# Fitting a minibinder to a Streptomyces IstB domain protein

The surface covered by the binder was a largely hydrophobic stretch of loops, helix and strand, with charged residues along its margins. It belonged to an IstB domain ATP-binding protein from Streptomyces. All structures and rankings here were computed rather than measured, so any statement about binding is a prediction.

Target sequence: MATAAVADPPGTVPSPSPLPPAPTAPPIPAELEAVLKRMRFPYLRRAAPDVLATARSQRWDPAEVVRILLEEEIKGRDDATRRNHRKQAQLPSGKTFDSWREEDSSIPAPTLHALMTLEWVSRAENLACAGPSGTGKSHLAEALANKAIDEGMKVSWFTLESLTAHLGRATVDNTVSKAVAKITRSDLIIVDDIGMLPSGQAAAEAFYRVIDAAYERRSVIVTSNLHPSGFDSIMPKTLATAAVDRLLHHAHVVLTEGSSLRLTQATTGQGVVPLHQPG

Starting binder sequence: SAIREYIASFKFKSDENKLFFLEIMYKIIKKALKQSGGAQAEIYREQLKVLEEEIEEAKKRISQ

Backbone model:
Amino acid sequence: MATAAVADPPGTVPSPSPLPPAPTAPPIPAELEAVLKRMRFPYLRRAAPDVLATARSQRWDPAEVVRILLEEEIKGRDDATRRNHRKQAQLPSGKTFDSWREEDSSIPAPTLHALMTLEWVSRAENLACAGPSGTGKSHLAEALANKAIDEGMKVSWFTLESLTAHLGRATVDNTVSKAVAKITRSDLIIVDDIGMLPSGQAAAEAFYRVIDAAYERRSVIVTSNLHPSGFDSIMPKTLATAAVDRLLHHAHVVLTEGSSLRLTQATTGQGVVPLHQPG
Amino acid sequence: SAIREYIASFKFKSDENKLFFLEIMYKIIKKALKQSGGAQAEIYREQLKVLEEEIEEAKKRISQ
């Protein structure tokens, strides 16, 4: 809490004057420091010298001083929570909506803005983001994850590969239920890069366990390239189908422009002008 | 159609794998249709009709 300086409280009579360069504020009384340490108010304690000095100088109402000090503790705790959630989430690159270019995206603006509210997360609804590689699916998922963290949510990021490895180790240790429960303590779970479907027994089981445990309780974002690569492996079709059905039951589906654009370009790129083809 | 050409661009080792791909694609697009209106919904309806045809054709080849 390096910036312990105090903003003017609303509703107080005096406006702040320009202050001279201030010396270090005097320490708080030892009795107050002891109480703050016992209450585990480290952010309030760190802010208190500057806040109290400013409050005395500016003659703040005592109730406003208490509010401002407690708000410093709340802010500090919220910042620490967000930092902890961000560290635990394991986001791959830190992409946000700041780097999102709406003009380069095929997602309708109303749909994007509704997703950005994150109200669907509070309702335990899912997001399935599907389309060819390179169409912004993982960027959207990561930007939404970063926004969720900024709003105080817990987030867990996996690729299908890393989820499979994680739960595969838990299977060997006979701790799968505990591992899945820990994952679904997150408000939002991302399973990135599932291909068209999880291929292979272990991936399908890992995917299903997370989707089933999250069903109607937590939100899951899944990104898919809709490519049938890997469908040639032995696939437990019943298990994969059950996972997709549960995922989609309460899901928003975003199909990126690449899949729509590729289908349109294939028709047009065969030398046929659009007025000759109804598609 | 454009979606038929997209499906044809992939090589499947078996009709069973193709059928499964088509069924999942159908589920995804059907869900997108329920959330769509206007011109976008018409596109999804057309895509679903094509997928239904491809699914039935694949089922017939498997049962032969």

The 64-residue binder had three helices and met the target mainly through the second and the loop preceding it. Each design below applied one or more swaps to the incumbent, the best binder so far, and was compared with it.

## Design 1: E5R + K13R + A32T

E5R + K13R + A32T ranked lower than the starting binder, which remained the incumbent. In the binder's loop, Lys13 had formed a salt bridge with target Asp232. Arg13 kept the charge but only packed against that residue, and binder Asn17 also lost its hydrogen bond to it. On helix 2, Thr32 touched target Leu255 where alanine had touched Val253, while position 5 made no steady contact either way. The loss of pairing at Asp232 was a plausible cause, though no swap was tested separately.

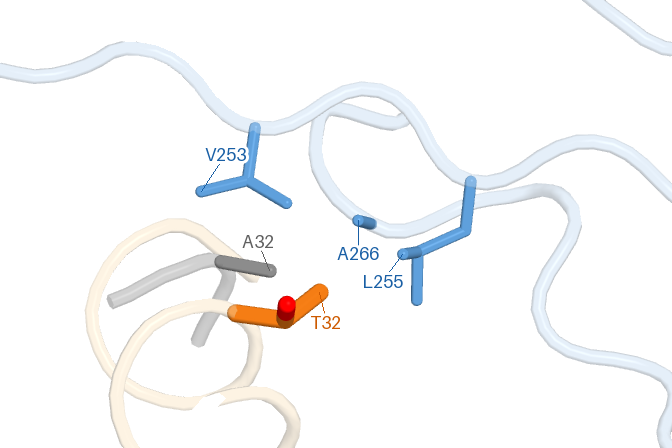
A32T near target Val253 and Leu255, with the old side chain in gray, the new one in orange and target residues in blue. Throughout, dashed lines are the polar contacts of just the one model drawn; some don't hold up in repeat predictions, and the text doesn't count them.

## Design 2: F21W

F21W ranked higher and became the incumbent. On helix 2, Phe21 had packed against target Met196, Pro228 and Phe231. Tryptophan kept those contacts and added a hydrogen bond to the backbone of target Leu226, while binder Met25 began packing against Met196. The indole probably suited this site because it combines a broad hydrophobic face with an NH donor that phenylalanine lacks.

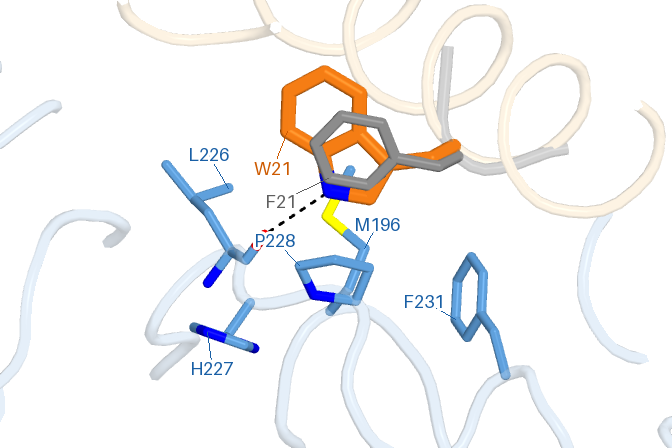
F21W among target Met196, Leu226, Pro228 and Phe231.

## Design 3: I24G

With I24G, the binder ranked far lower, and no reliable bound arrangement emerged. Ile24, in the middle of helix 2, had rested on target Met196 and Leu197. Glycine offers no side chain to cover them and also tends to destabilize helices, so either effect could have contributed.

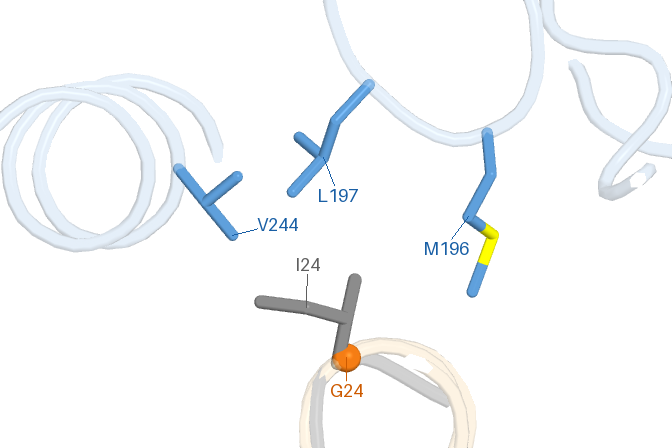
I24G laid onto the earlier design's pose, beside target Met196, Leu197 and Val244.

## Design 4: F10L

F10L left the ranking about level and was not retained. In the binder's loop, Phe10 had packed against target His227 and Pro228, whereas leucine reached only the proline. A smaller hydrophobic group was apparently sufficient here.

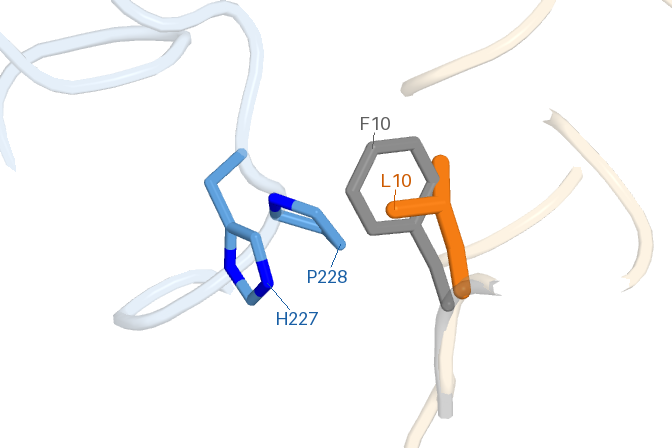
F10L near target His227 and Pro228, with the old binder laid onto the new pose.

## Design 5: Y6L + F20L

Y6L + F20L ranked higher, and both swaps were carried forward. On helix 1, Tyr6 had packed against target Leu261, whereas Leu6 merely grazed target Leu226. On helix 2, Leu20 preserved the phenylalanine's contacts with target Leu197, Phe231 and Lys237. The binder shifted on the target, so the smaller side chains may have let it settle better, but the contacts gave no clear explanation and neither swap could be credited alone.

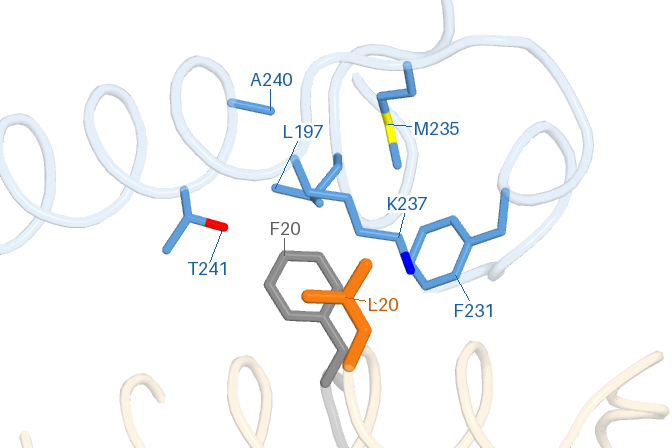
F20L beside target Leu197, Phe231 and Lys237.

## Design 6: F10R

The swap F10R ranked lower and was discarded. In the incumbent, Phe10 lay against target Leu226, His227 and Pro228. Arginine kept the latter pair but lost Leu226 and formed no salt bridge. Since leucine had been tolerated with reduced contact, the trouble was more likely an unpartnered charge at a site suited to nonpolar groups.

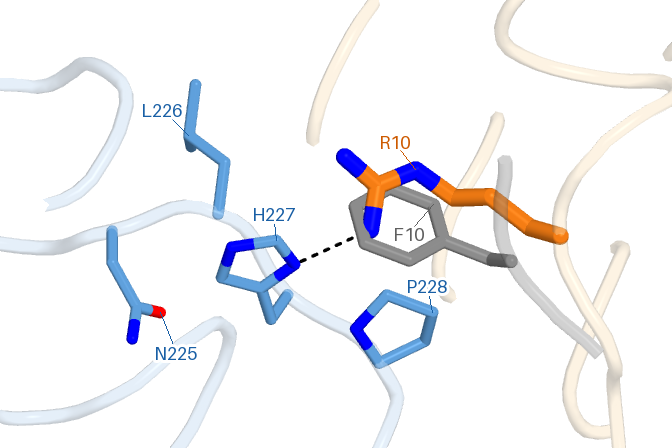
F10R beside target Leu226, His227 and Pro228.

## Design 7: W21Q + K31Q + S63A

W21Q + K31Q + S63A ranked far below the incumbent. Gln21 still touched target Met196 and Pro228, but lost the tryptophan's packing on Phe231 and its hydrogen bond to Leu226. Farther along helix 2, Lys31 had hydrogen-bonded to the backbone of target Leu248 and His249; glutamine bonded to that of Leu248 and Ala251. Position 63 made no steady contact in either form.

The binder shifted, and its Leu20 and Ile24 lost their packing on target Phe231 and Met196, respectively. Removal of the indole was the likeliest cause, although this design did not isolate it.

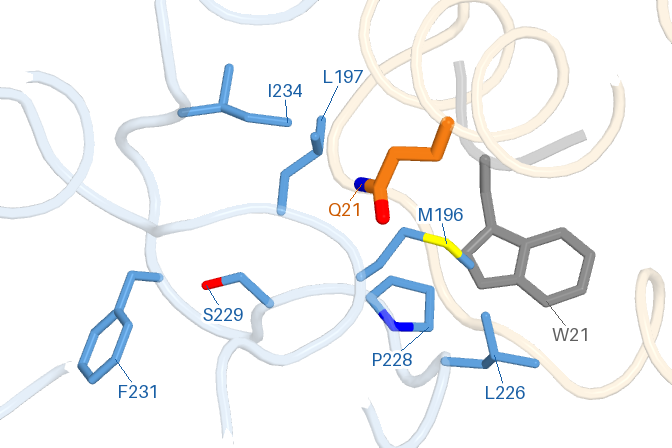
W21Q among target Met196, Leu226, Pro228 and Phe231.

## Design 8: A2S + I29V

The ranking was essentially unchanged by A2S + I29V, and the incumbent stayed. Position 2 made no steady contact, and position 29 on helix 2 only brushed target Leu255 as either residue. As the pose shifted, binder Asn17 gained a hydrogen bond to target Lys237 and binder Ile28 packed on Leu255, while binder Leu20 left target Leu197. These gains and losses may have offset each other.

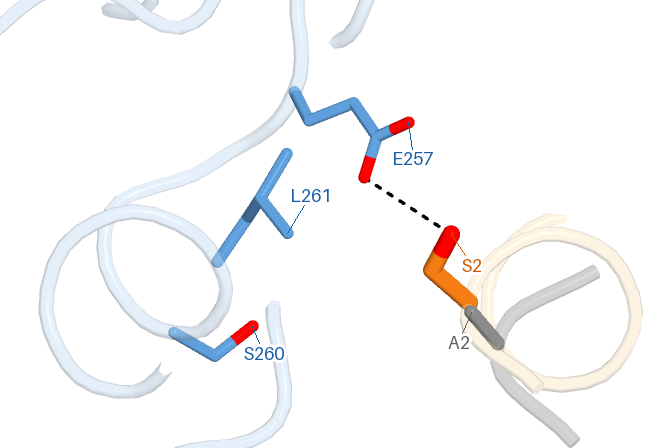
A2S near target Glu257, Ser260 and Leu261.

## Design 9: L20S + K31V

L20S + K31V ranked lower and was set aside. Serine at position 20 kept contact with target Phe231 but no longer reached Leu197 or Lys237. Val31 still packed on target Val253, without the lysine's backbone hydrogen bonds, and the binder shifted. A small polar residue was probably poor cover for the patch that leucine or phenylalanine had occupied, though the valine may also have contributed.

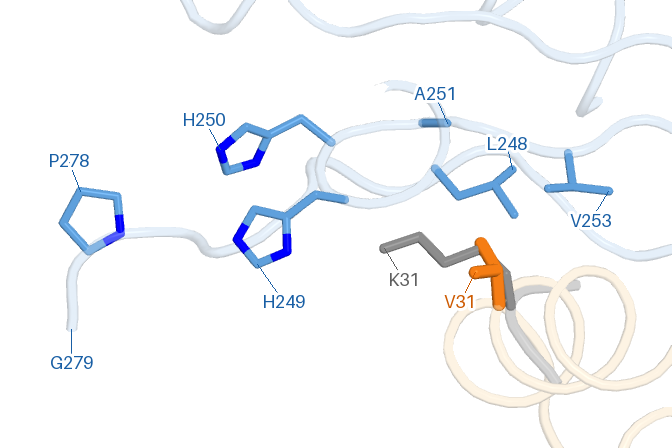
K31V near target Leu248, His249 and Val253.

## Design 10: L6Q + Q35K

Combining L6Q + Q35K lowered the ranking, so neither was kept. Gln6 lost the leucine's slight contact with target Leu226. Late in helix 2, Gln35 had packed on target His252 and hydrogen-bonded to the backbone of Ala251 and Val253; in the shifted pose, lysine only skimmed His252. Glutamine's amide can both donate and accept hydrogen bonds, which suits an exposed strand edge, whereas lysine can only donate. That difference may explain the decline, but the swaps were not separated.

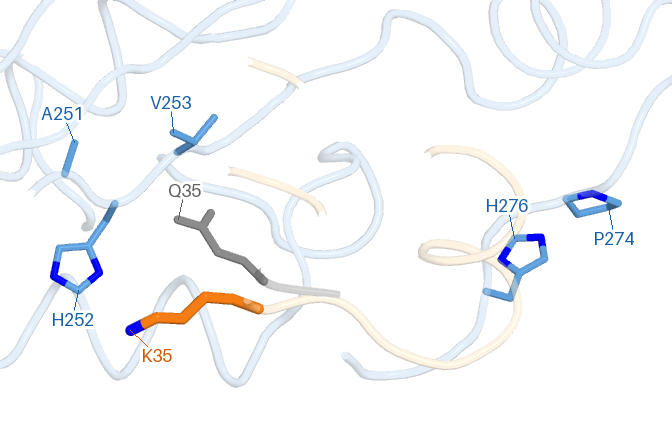
Q35K beside target Ala251, His252 and Val253.

## Design 11: I24F

I24F ranked far lower and was dropped. Phenylalanine kept the isoleucine's contacts with target Met196 and Leu197 and even reached Val244. However, the binder moved, and its Lys13 lost the salt bridge to target Asp232. The ring probably took up too much room for the helix to sit as before. Together with the glycine result, this suggested a narrow size preference at position 24.

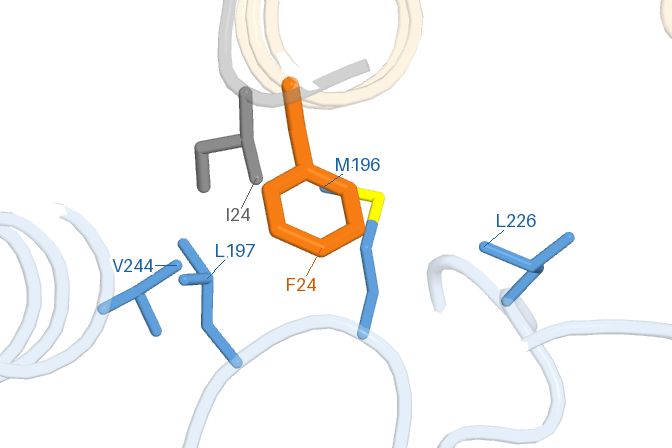
I24F against target Met196, Leu197 and Val244.

## Design 12: I28F + K31I + I43K

I28F + K31I + I43K ranked higher and became the new incumbent. On helix 2, Ile28 had only grazed the hydrophobic residues beneath it, whereas Phe28 packed on target Ala130, Leu226 and Leu248. Ile31 gave up the lysine's backbone hydrogen bonds and packed against target Leu248 and Val253. On helix 3, Ile43 had made no steady contact, but Lys43 formed a salt bridge with target Glu257.

In the adjusted pose, binder Ile29 and Ala32 packed on target Leu255, and binder Asn17 hydrogen-bonded to target Lys237. Filling a loosely occupied hollow and pairing a peripheral charge were both plausible benefits, but their shares could not be separated.

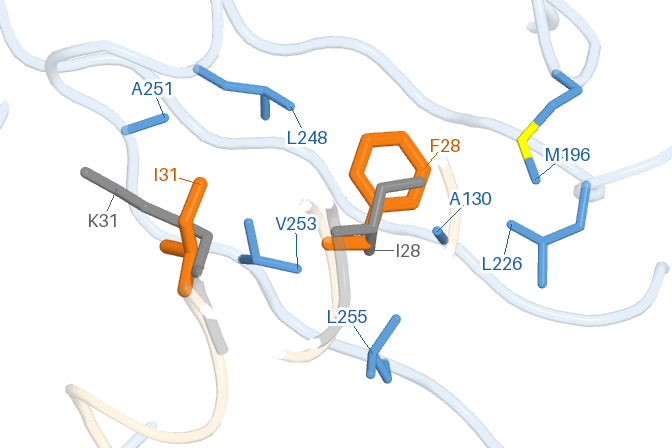
I28F + K31I among target Ala130, Leu226, Leu248 and Val253.

## Design 13: I29V

I29V ranked about the same and was not adopted. Both isoleucine and valine packed against target Leu255, so the extra carbon of isoleucine appeared dispensable.

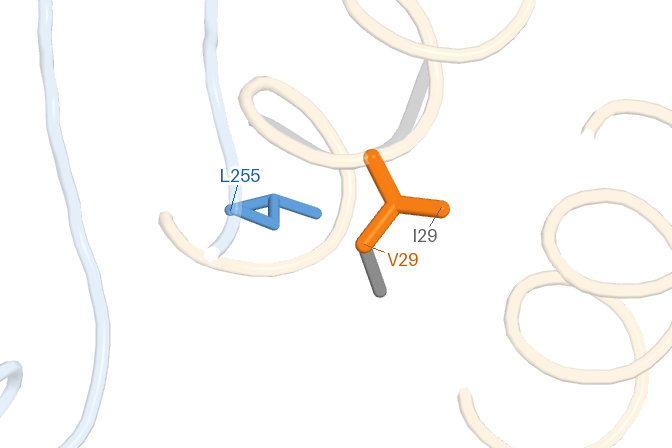
I29V beside target Leu255.

## Design 14: I3F + Q47M

With I3F + Q47M, the design ranked far lower. Neither position 3 on helix 1 nor position 47 on helix 3 touched the target steadily, before or after. Yet the binder shifted, losing the salt bridge from its Lys13 to target Asp232, the hydrogen bond from its Asn17 to target Lys237, and the packing of its Phe28 on target Leu226. The swaps may have acted indirectly, by disturbing the binder's own helical packing.

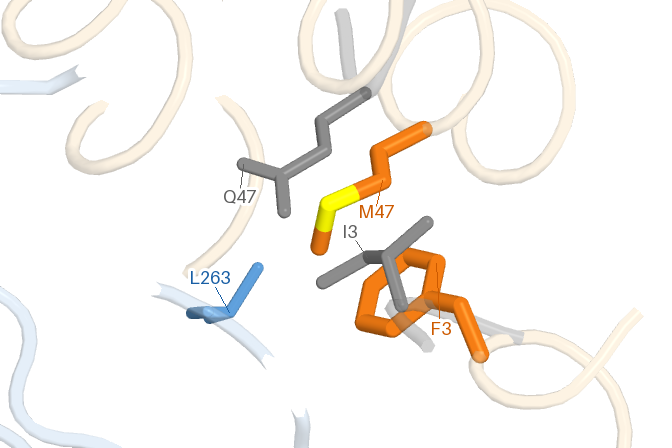
I3F + Q47M, with target Leu263 drawn.

## Design 15: A2S + I3F + A39K

A2S + I3F + A39K also ranked below the incumbent. Ser2 lost the alanine's faint contact with target Leu261, while position 3 and position 39 on helix 3 remained without steady target contacts. Binder Phe28 gained packing on target Val253, but binder Lys13 again lost its salt bridge. The recurrence of I3F cast suspicion on it without isolating it.

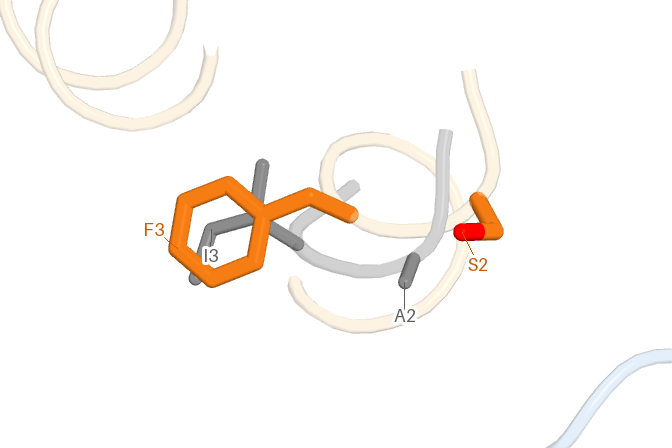
A2S + I3F, with the old binder laid onto the new pose and no target residue close enough to draw.

## Design 16: A2S + I3F + Q47M

The combination A2S + I3F + Q47M ranked far lower. None of the new side chains contacted the target steadily, and the pose shifted. The contacts did not explain so large a drop, but it echoed design 14 and again pointed to I3F, Q47M or their combination.

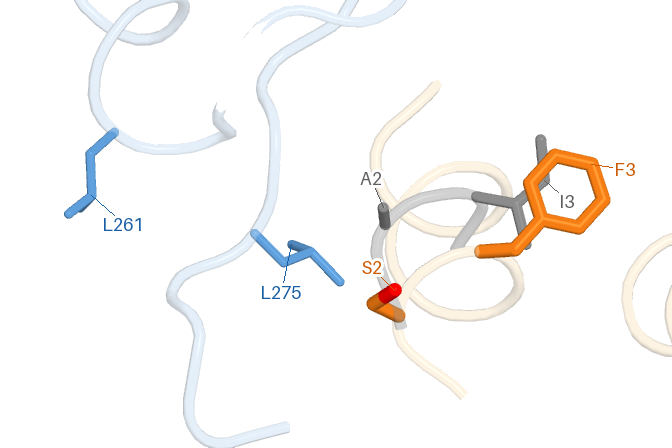
A2S + I3F, with target Leu261 and Leu275 drawn.

## Design 17: A2S

On its own, A2S ranked about level with the incumbent and was not retained. Losing the light touch on target Leu261 evidently mattered little, which suggested that the other swaps had caused the declines in designs 15 and 16.

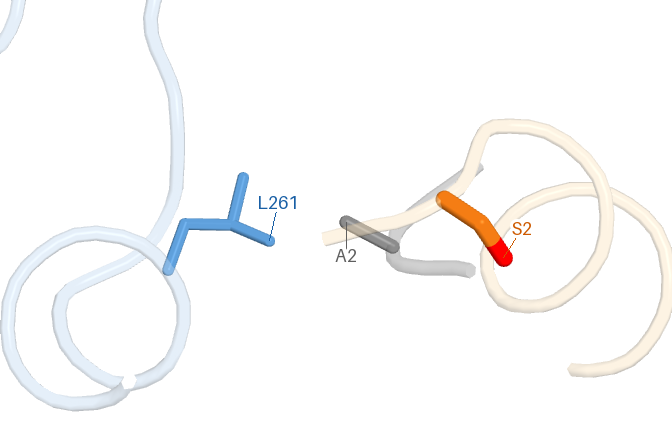
A2S near target Leu261.

## What the target wants from a binder

The best binder was design 12, carrying Y6L + F20L + F21W + I28F + K31I + I43K. It ranked far higher than the starting binder, and its interface was predicted with confidence.

Final binder sequence: SAIRELIASFKFKSDENKLLWLEIMYKFIKIALKQSGGAQAEKYREQLKVLEEEIEEAKKRISQ

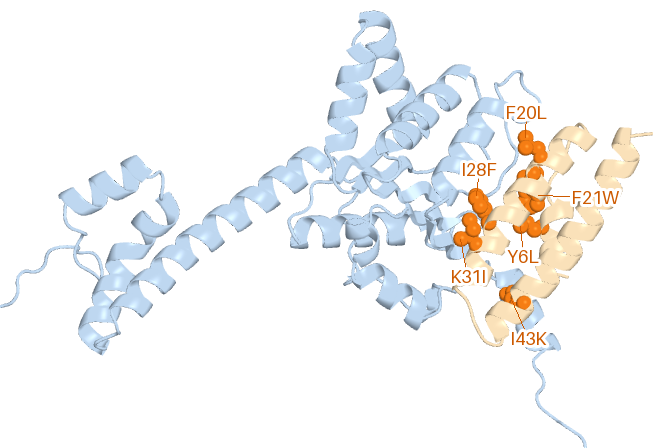
The whole final complex, with the target in pale blue, the binder in pale orange and side chains that differ from the start as orange spheres.

The predictions favored a hydrophobic face on helix 2, sized to the surface beneath it. Binder Trp21 covered target Met196, Pro228 and Phe231 while hydrogen-bonding to the Leu226 backbone, and it was the only isolated improvement. Position 24 favored a medium-sized isoleucine over target Met196 and Leu197. Binder Leu20, Phe28 and Ile31 extended the face from target Phe231 to Leu248 and Val253, although each arrived with other swaps. Position 10 accepted phenylalanine or leucine, and position 29 isoleucine or valine.

Around this face, the favored design placed polar groups opposite specific partners: binder Lys13, Lys27 and Lys43 with target Asp232, Asp245 and Glu257, binder Asn17 with target Lys237 and the Phe231 backbone, and binder Gln35 with the strand backbone at target Ala251 and Val253.

The predictions disfavored glycine or phenylalanine at binder position 24 and arginine at 10. Less certainly, because the swaps came in groups, they argued against polar replacements at 20 and 21, arginine at 13, lysine at 35, and I3F, especially alongside Q47M, even though neither of those last residues steadily touched the target.